User: The target is imidazole glycerol phosphate synthase subunit HisH from Nisaea: MSAPRVTVLDFGIGNLYSVCRAVEKSGASVELVDKCPRADQVERLLLPGVGAFAKCLDAMRRYGAVDLAREFALTGRPLLGICVGMQALFEIGEEFGEHQGIGLIAGRVKQLQPAAGNNAFKLPHIGWAPLECPRPGRWGSSPLRSVKPGEFAYFVHSYHGLPDDPEAVLATTTYDGTKVTAAVIKENVTGVQFHPERSGPVGLKIMESFVHS

The starting minibinder is: MSESMKEFFKILKEIKEIDKEDKEKEFPKKFNELFKIFSKVSDEKEMELFLSIMDILDDLYNDDFI

The two are predicted to dock like this:
């Protein structure tokens, strides 16, 4: 039987080596593309991304990836956005002004704000942080199904997503007193703010769950 | 050697000494201790050195799994 296939978008906007290696380690073949296929040709879609929200979205628009992601989501097949790829799932990003995202998750991407009275708050949020499950049981039907609450993932970001629907928040963490959206989900669309490809065994469990979903 | 450098290398030694079966639990915590030291450093050369070492450590840790 052939391995599951994951389509990874490569528009020169991220460090794809570690992502592709994590997909392969999880038992899937990587289809690395610099030209968007039709949605009906894609089994599983992975949206990587680093850097500024607007730059990532500009690249996606140039290569037709916004339309691909929207069409693919309608198929019901698995979509995973990583870091800025998660942020891209939202309607609007506020980094350097308002910019339109893909719009698969209602809500906005906003800069992390210090808790009241925290005058020493620093950005970016860098480091390993525990993943918490705000709605018990929700991880069981998601790519986080093999993760235990409290397990650590690797974060590097200054912005996070704020879904309009609190049911879309799959995981949270806390950075210096500030609540952080660590993961979001809506049906077959999952986004993670952390980097599963840099999160050791916890990240690989998430990737394996995505690949075999 | 600055006090920051002494603290940083002490944590590096502790990371090297983590038993293999404890690495999954302990590496993230120790890595965060390194970052806390780094965040207090103002010397540009020390900052550059600490960042380089932390990046290498993260790559080596993840190479064990990928």
């Amino acid at each position: 039987m052939s391995a599951p296939r994951v389509t990874v978008l490569d528009f020169g906007i991220g460090n794809l080596y570690s992502v592709c290696r994590a997909v392969e380690k999880s038992g899937a073949s990587v289809e690395l593309v610099d030209k968007c296929p039709r949605a009906d040709q894609v089994e599983r879609l992975l949206l990587p991304g680093v850097g500024a929200f607007a730059k990532c979205l500009d690249a996606m628009r140039r290569y037709g990836a916004v339309d691909l992601a929207r069409e693919f989501a309608l198929t019901g097949r698995p979509l995973l956005g990583i870091c800025v790829g998660m942020q891209a799932l939202f309607e609007i990003g506020e980094e350097f002004g308002e910019h339109q995202g893909i719009g698969l998750i209602a809500g906005r991407v906003k800069q992390l704000q210090p808790a009241a009275g925290n005058n020493a708050f620093k950005l970016p949020h860098i480091g390993w942080a525990p993943l918490e499950c705000p709605r018990p049981g929700r991880w069981g039907s998601s790519p986080l199904r093999s993760v235990k609450p409290g397990e650590f993932a690797y974060f590097v970001h200054s912005y996070h997503g704020l879904p309009d629907d609190p049911e879309a928040v799959l995981a949270t963490t806390t950075y210096d007193g500030t609540k952080v959206t660590a993961a979001v989900i809506k049906e077959n669309v999952t986004g993670v703010q952390f980097h599963p490809e840099r999160s050791g065994p916890v990240g690989l469990k998430i990737m394996e769950s995505f690949v075999h979903s | 050697m600055s006090e920051s450098m002494k603290e940083f290398f002490k944590i590096l030694k502790e990371i090297k000494e983590i038993d293999k079966e404890d690495k999954e639990k302990e590496f993230p915590k120790k890595f965060n201790e390194l970052f806390k030291i780094f965040s207090k450093v103002s010397d540009e050369k020390e900052m550059e050195l600490f960042l380089s070492i932390m990046d290498i450590l993260d790559d080596l840790y993840n190479d064990d799994f990928i």

Model: Every structure and effect described here comes from a computed model of the interface, not from measurement.

User: What's the predicted effect of P28I+F31W+N32M+N62Q on binding?

Model: Negative. Originally, binder P28, F31 and N32 gather around target W128, while binder N62 hydrogen-bonds to the backbone of target R198 and G200. The variant cannot be placed reliably, so contacts don't explain the drop.

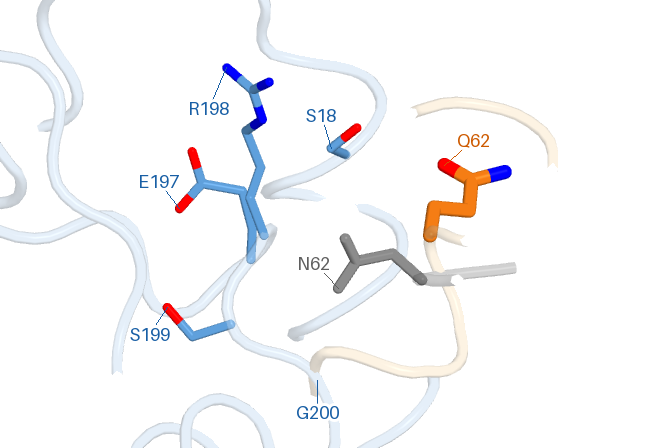
N62Q overlaid on the earlier pose near target R198 to G200, with the old side chain gray, the new orange and the target blue. In every panel, a dashed line is a polar contact in that particular model; only those that persist from model to model count as bonds in the text.

User: So if I introduce F31W alone, does predicted binding go down?

Model: No, it rises sharply. F31, in the binder's second helix, lies against target W128 and Y154; tryptophan keeps both and adds G127. Its broader ring probably covers these strands better, although contacts elsewhere shift too. This becomes the parent sequence.

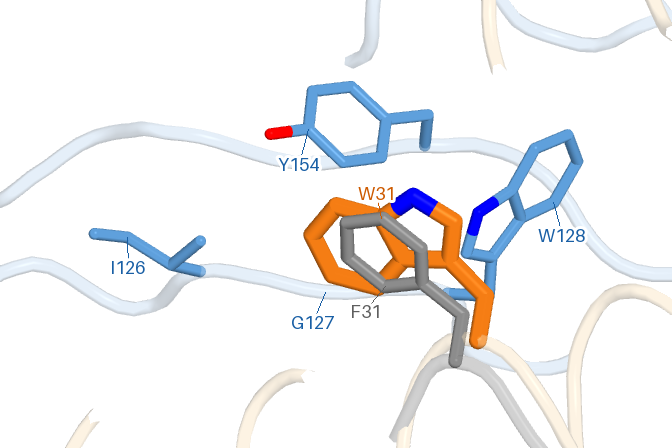
F31W with target I126, G127, W128 and Y154.

User: Does D58L+I66L strengthen the binder's hold?

Model: Yes, the predicted hold is stronger. In the third helix, leucine 58 trades aspartate's salt bridge with target R198 for nonpolar contact with W128, Y154 and R198, while binder D59 picks up the bridge. Terminal L66 settles against target R21, A22 and L204, where the parent's isoleucine has no stable contact. Either could help, and both carry forward.

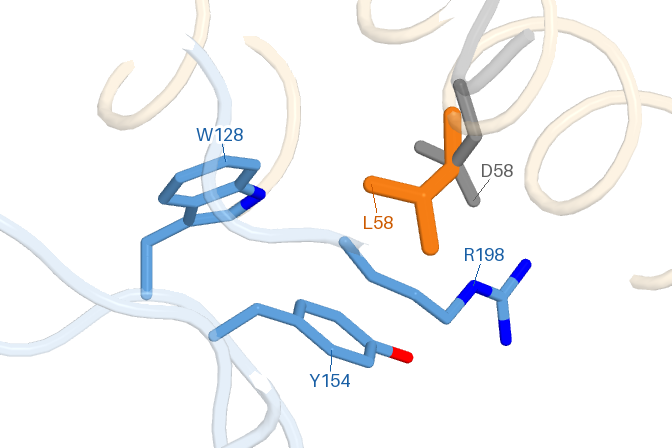
D58L with target W128, Y154 and R198.

User: In which direction does E24P+Y61F push binding?

Model: Nowhere much, by prediction. Proline removes a negative charge near target E151 and still touches P201. Phenylalanine meets target W128, G200 and P201 just as tyrosine does, suggesting the hydroxyl is dispensable. The parent sequence stays.

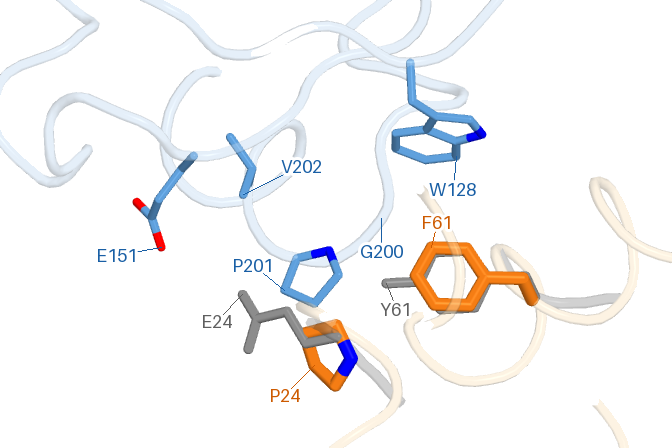
E24P and Y61F with target W128, E151, G200 and P201.

User: What does L58E do to predicted binding?

Model: Lowers it. Glutamate forms a salt bridge with target R198 but gives up leucine's contact with W128 and Y154, and binder D59 loses its own bridge. Covering those aromatic rings appears more valuable here than pairing charges. Leucine stays.

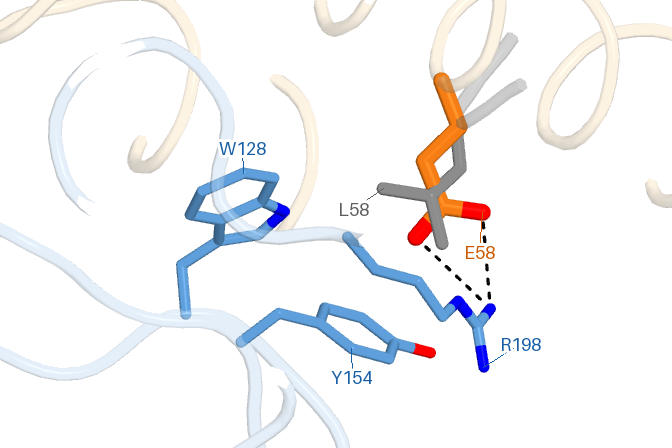
L58E with target W128, Y154 and R198.

User: If I introduce K25S+L34A+Y61F+F65Y, does binding go down?

Model: No, it is predicted to go up. Binder positions 25 and 34 have no lasting target contact before or after. F61 retains target W128, G200 and P201, and Y65 retains P201. Binder L66 gains a backbone hydrogen bond to target R21, but the contacts single out no replacement as the cause. All four enter the parent sequence.

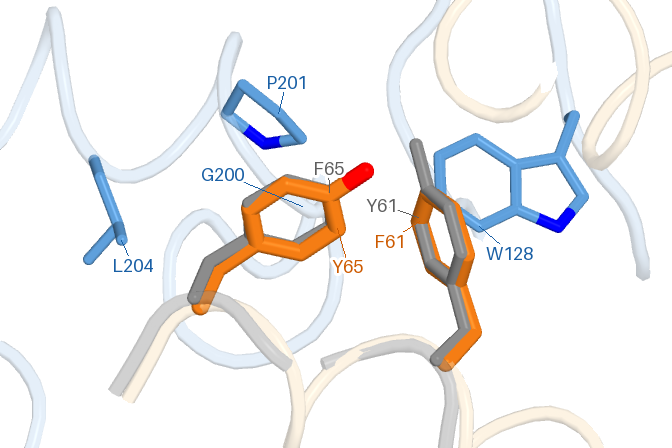
Y61F and F65Y with target W128, G200, P201 and L204.

User: Does F27P+L58M tighten the binder's grip?

Model: No, predicted binding gets much weaker. Proline loses F27's contact with target W128 and may distort the helix. Methionine keeps target W128 and Y154 but misses R198, and binder W31 slips off target I126 and G127. The blame can't be divided, and neither replacement is kept.

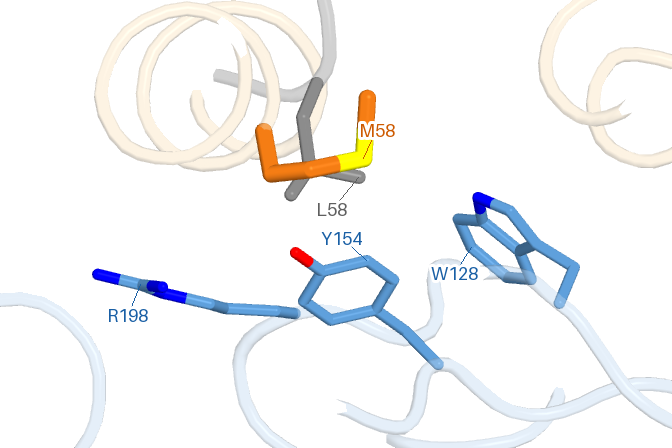
L58M with target W128, Y154 and R198.

User: Which way does N62E push binding?

Model: Downward, in the model. Asparagine hydrogen-bonds to the backbone of the target loop at R198, S199 and G200. Glutamate instead bonds to target S18 and forms a salt bridge with R198. Being longer and unable to donate side-chain hydrogen bonds, it probably fits that backbone poorly. N62 remains.

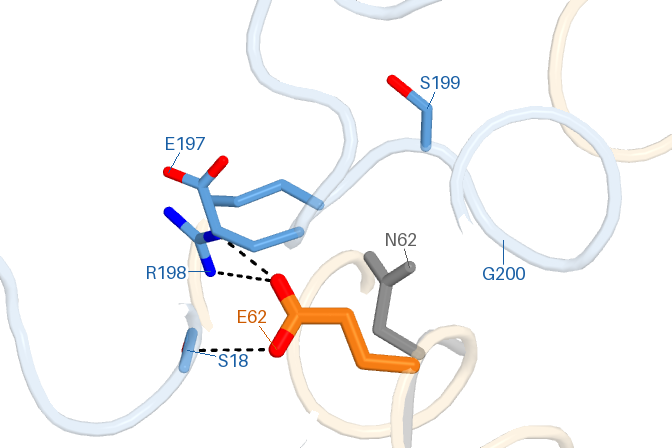
N62E with target S18 and E197 to G200.

User: What's the expected effect of F27D+F35Y+F61Y+L66F, briefly?

Model: Strongly negative. Binder Y35 spreads from target I126 onto G127, W128 and Y154, and F66 reaches more of the target, including K25 and E197. However, D27 abandons target W128, Y61 loses P201, and binder W31 leaves I126 and G127. The added contacts apparently don't compensate, so the parent sequence stands.

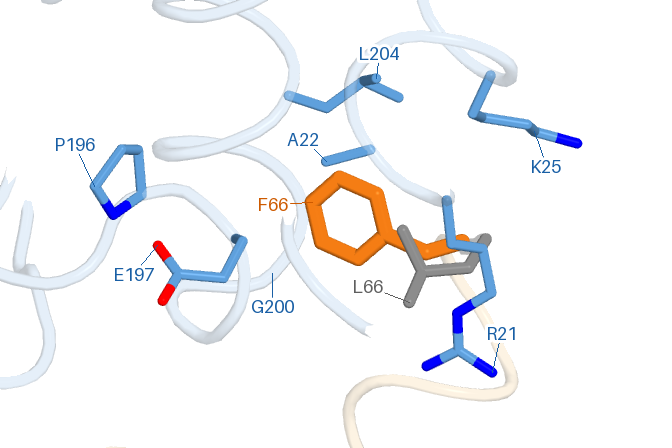
L66F with target R21, A22, K25, E197 and L204.

User: So with F27W+W31F+D55E+L58F, does predicted binding go down?

Model: Yes, it drops steeply. In the parent, binder F27, W31 and L58 all touch target W128, and D55 pairs with target R198. Resizing them together may spoil the fit, but the model finds no trustworthy arrangement to show why. None is adopted.

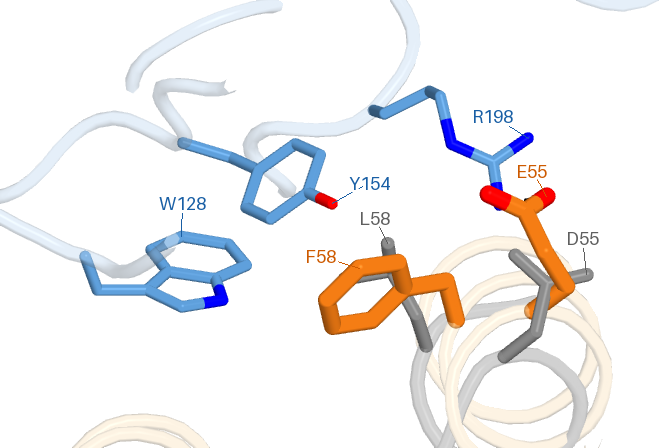
L58F and D55E with target W128, Y154 and R198.

User: Does W31Q+N62F+Y65R+L66F strengthen the hold?

Model: No, it is predicted to be far weaker. Q31 hydrogen-bonds to target W128 but surrenders I126, G127 and Y154. F62 exchanges the loop hydrogen bonds for contacts around target A22 and L204, while R65 and F66 lose their footing on the target. Any of these could hurt, and the parent is unchanged.

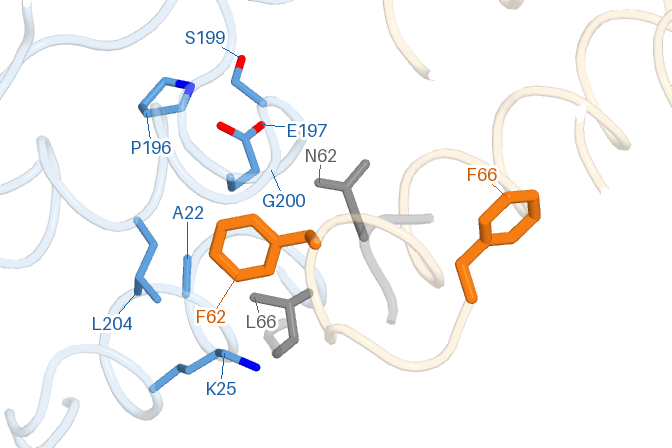
N62F and L66F with target A22, K25, E197, G200 and L204.

User: In which direction does F35Y alone move predicted binding?

Model: It stays about level. Either ring rests on target I126, and the hydroxyl finds no new partner. F35 is retained.

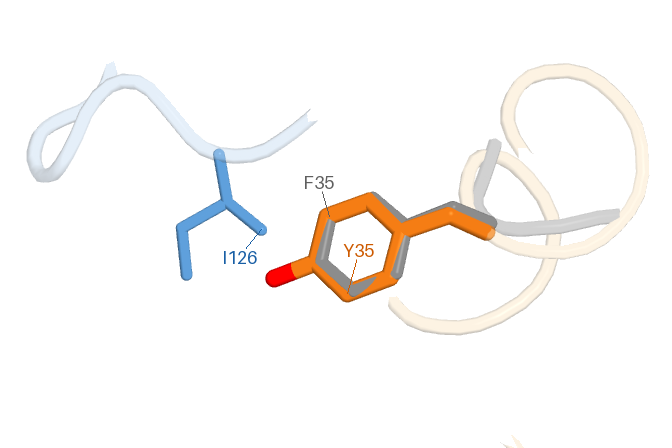
F35Y with target I126.

User: What's the predicted effect of F27I?

Model: Strongly negative. Isoleucine fails to maintain F27's contact with target W128. Binder W31 also loses target I126, G127 and Y154, with binder F35 moving onto the latter two. This suggests the ring at 27 helps seat the whole helix, and it stays.

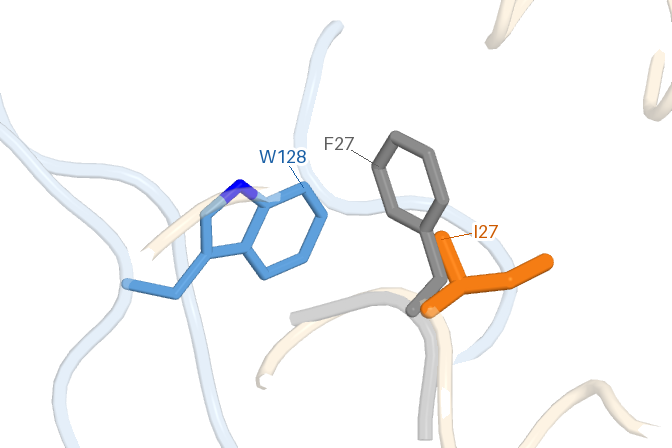
F27I with target W128.

User: If I introduce W31L, does binding go down?

Model: Yes, the predicted drop is large. Leucine keeps only target W128, losing I126, G127 and Y154. Binder F27's contact and N32's hydrogen bond with that tryptophan disappear too. Hydrophobicity alone seems insufficient without a broad ring, so W31 stays.

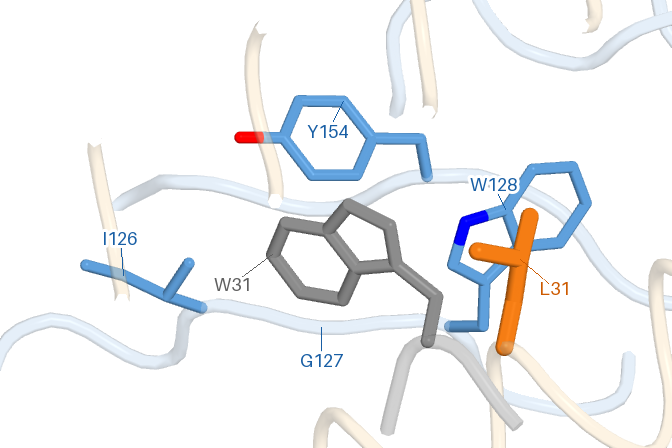
W31L with target I126, G127, W128 and Y154.

User: Does E24D+N32Q strengthen how the binder holds on?

Model: No, modelled binding is much weaker. D24 still touches target P201. Q32 preserves the hydrogen bond to target W128's backbone but leans on G127 instead of W128. Binder W31 loses target I126, and L66 loses L204. The longer amide may displace the helix, though these modest shifts hardly explain so large a loss. Neither is kept.

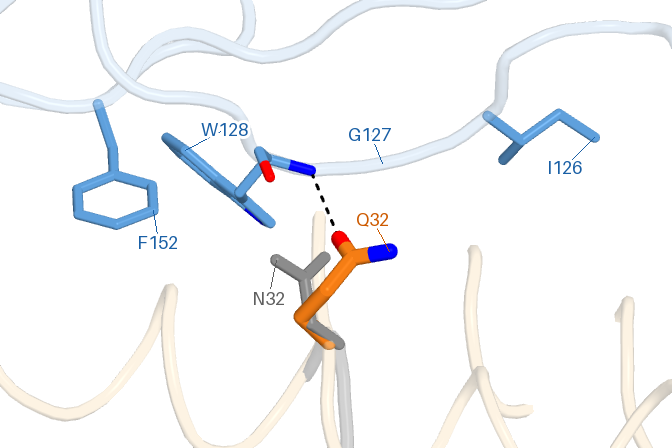
N32Q with target I126, G127, W128 and F152.

User: Which design comes out best, and what does this target want?

Model: The best carries K25S+F31W+L34A+D58L+Y61F+F65Y+I66L, with a confidently modelled interface and far better predicted binding than the start: MSESMKEFFKILKEIKEIDKEDKESEFPKKWNEAFKIFSKVSDEKEMELFLSIMDILLDLFNDDYL

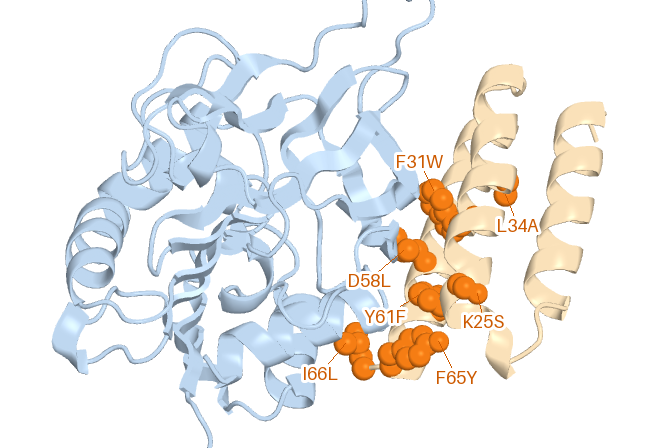
The final complex, with the target pale blue, the binder pale orange and side chains that differ from the start as orange spheres.

The predictions favor a nonpolar cluster around target W128 and Y154: tryptophan at binder position 31, phenylalanine at 27 and leucine at 58, each supported by a single replacement. Binder P28 and N32 also meet W128, though neither is varied alone. Phenylalanine and tyrosine both seem acceptable at 35, against target I126, and at 61, against W128 and P201.

At the target's R198 to G200 loop, they favor asparagine at binder position 62 for backbone hydrogen bonds. The best design also pairs binder D55 and D59 with target R198, sets Y65 on P201, and places L66 against R21, A22 and L204.

They argue against shrinking binder position 31, removing the ring at 27, or putting glutamate at 58 or 62, where a salt bridge appears not to repay the lost packing or hydrogen bonds.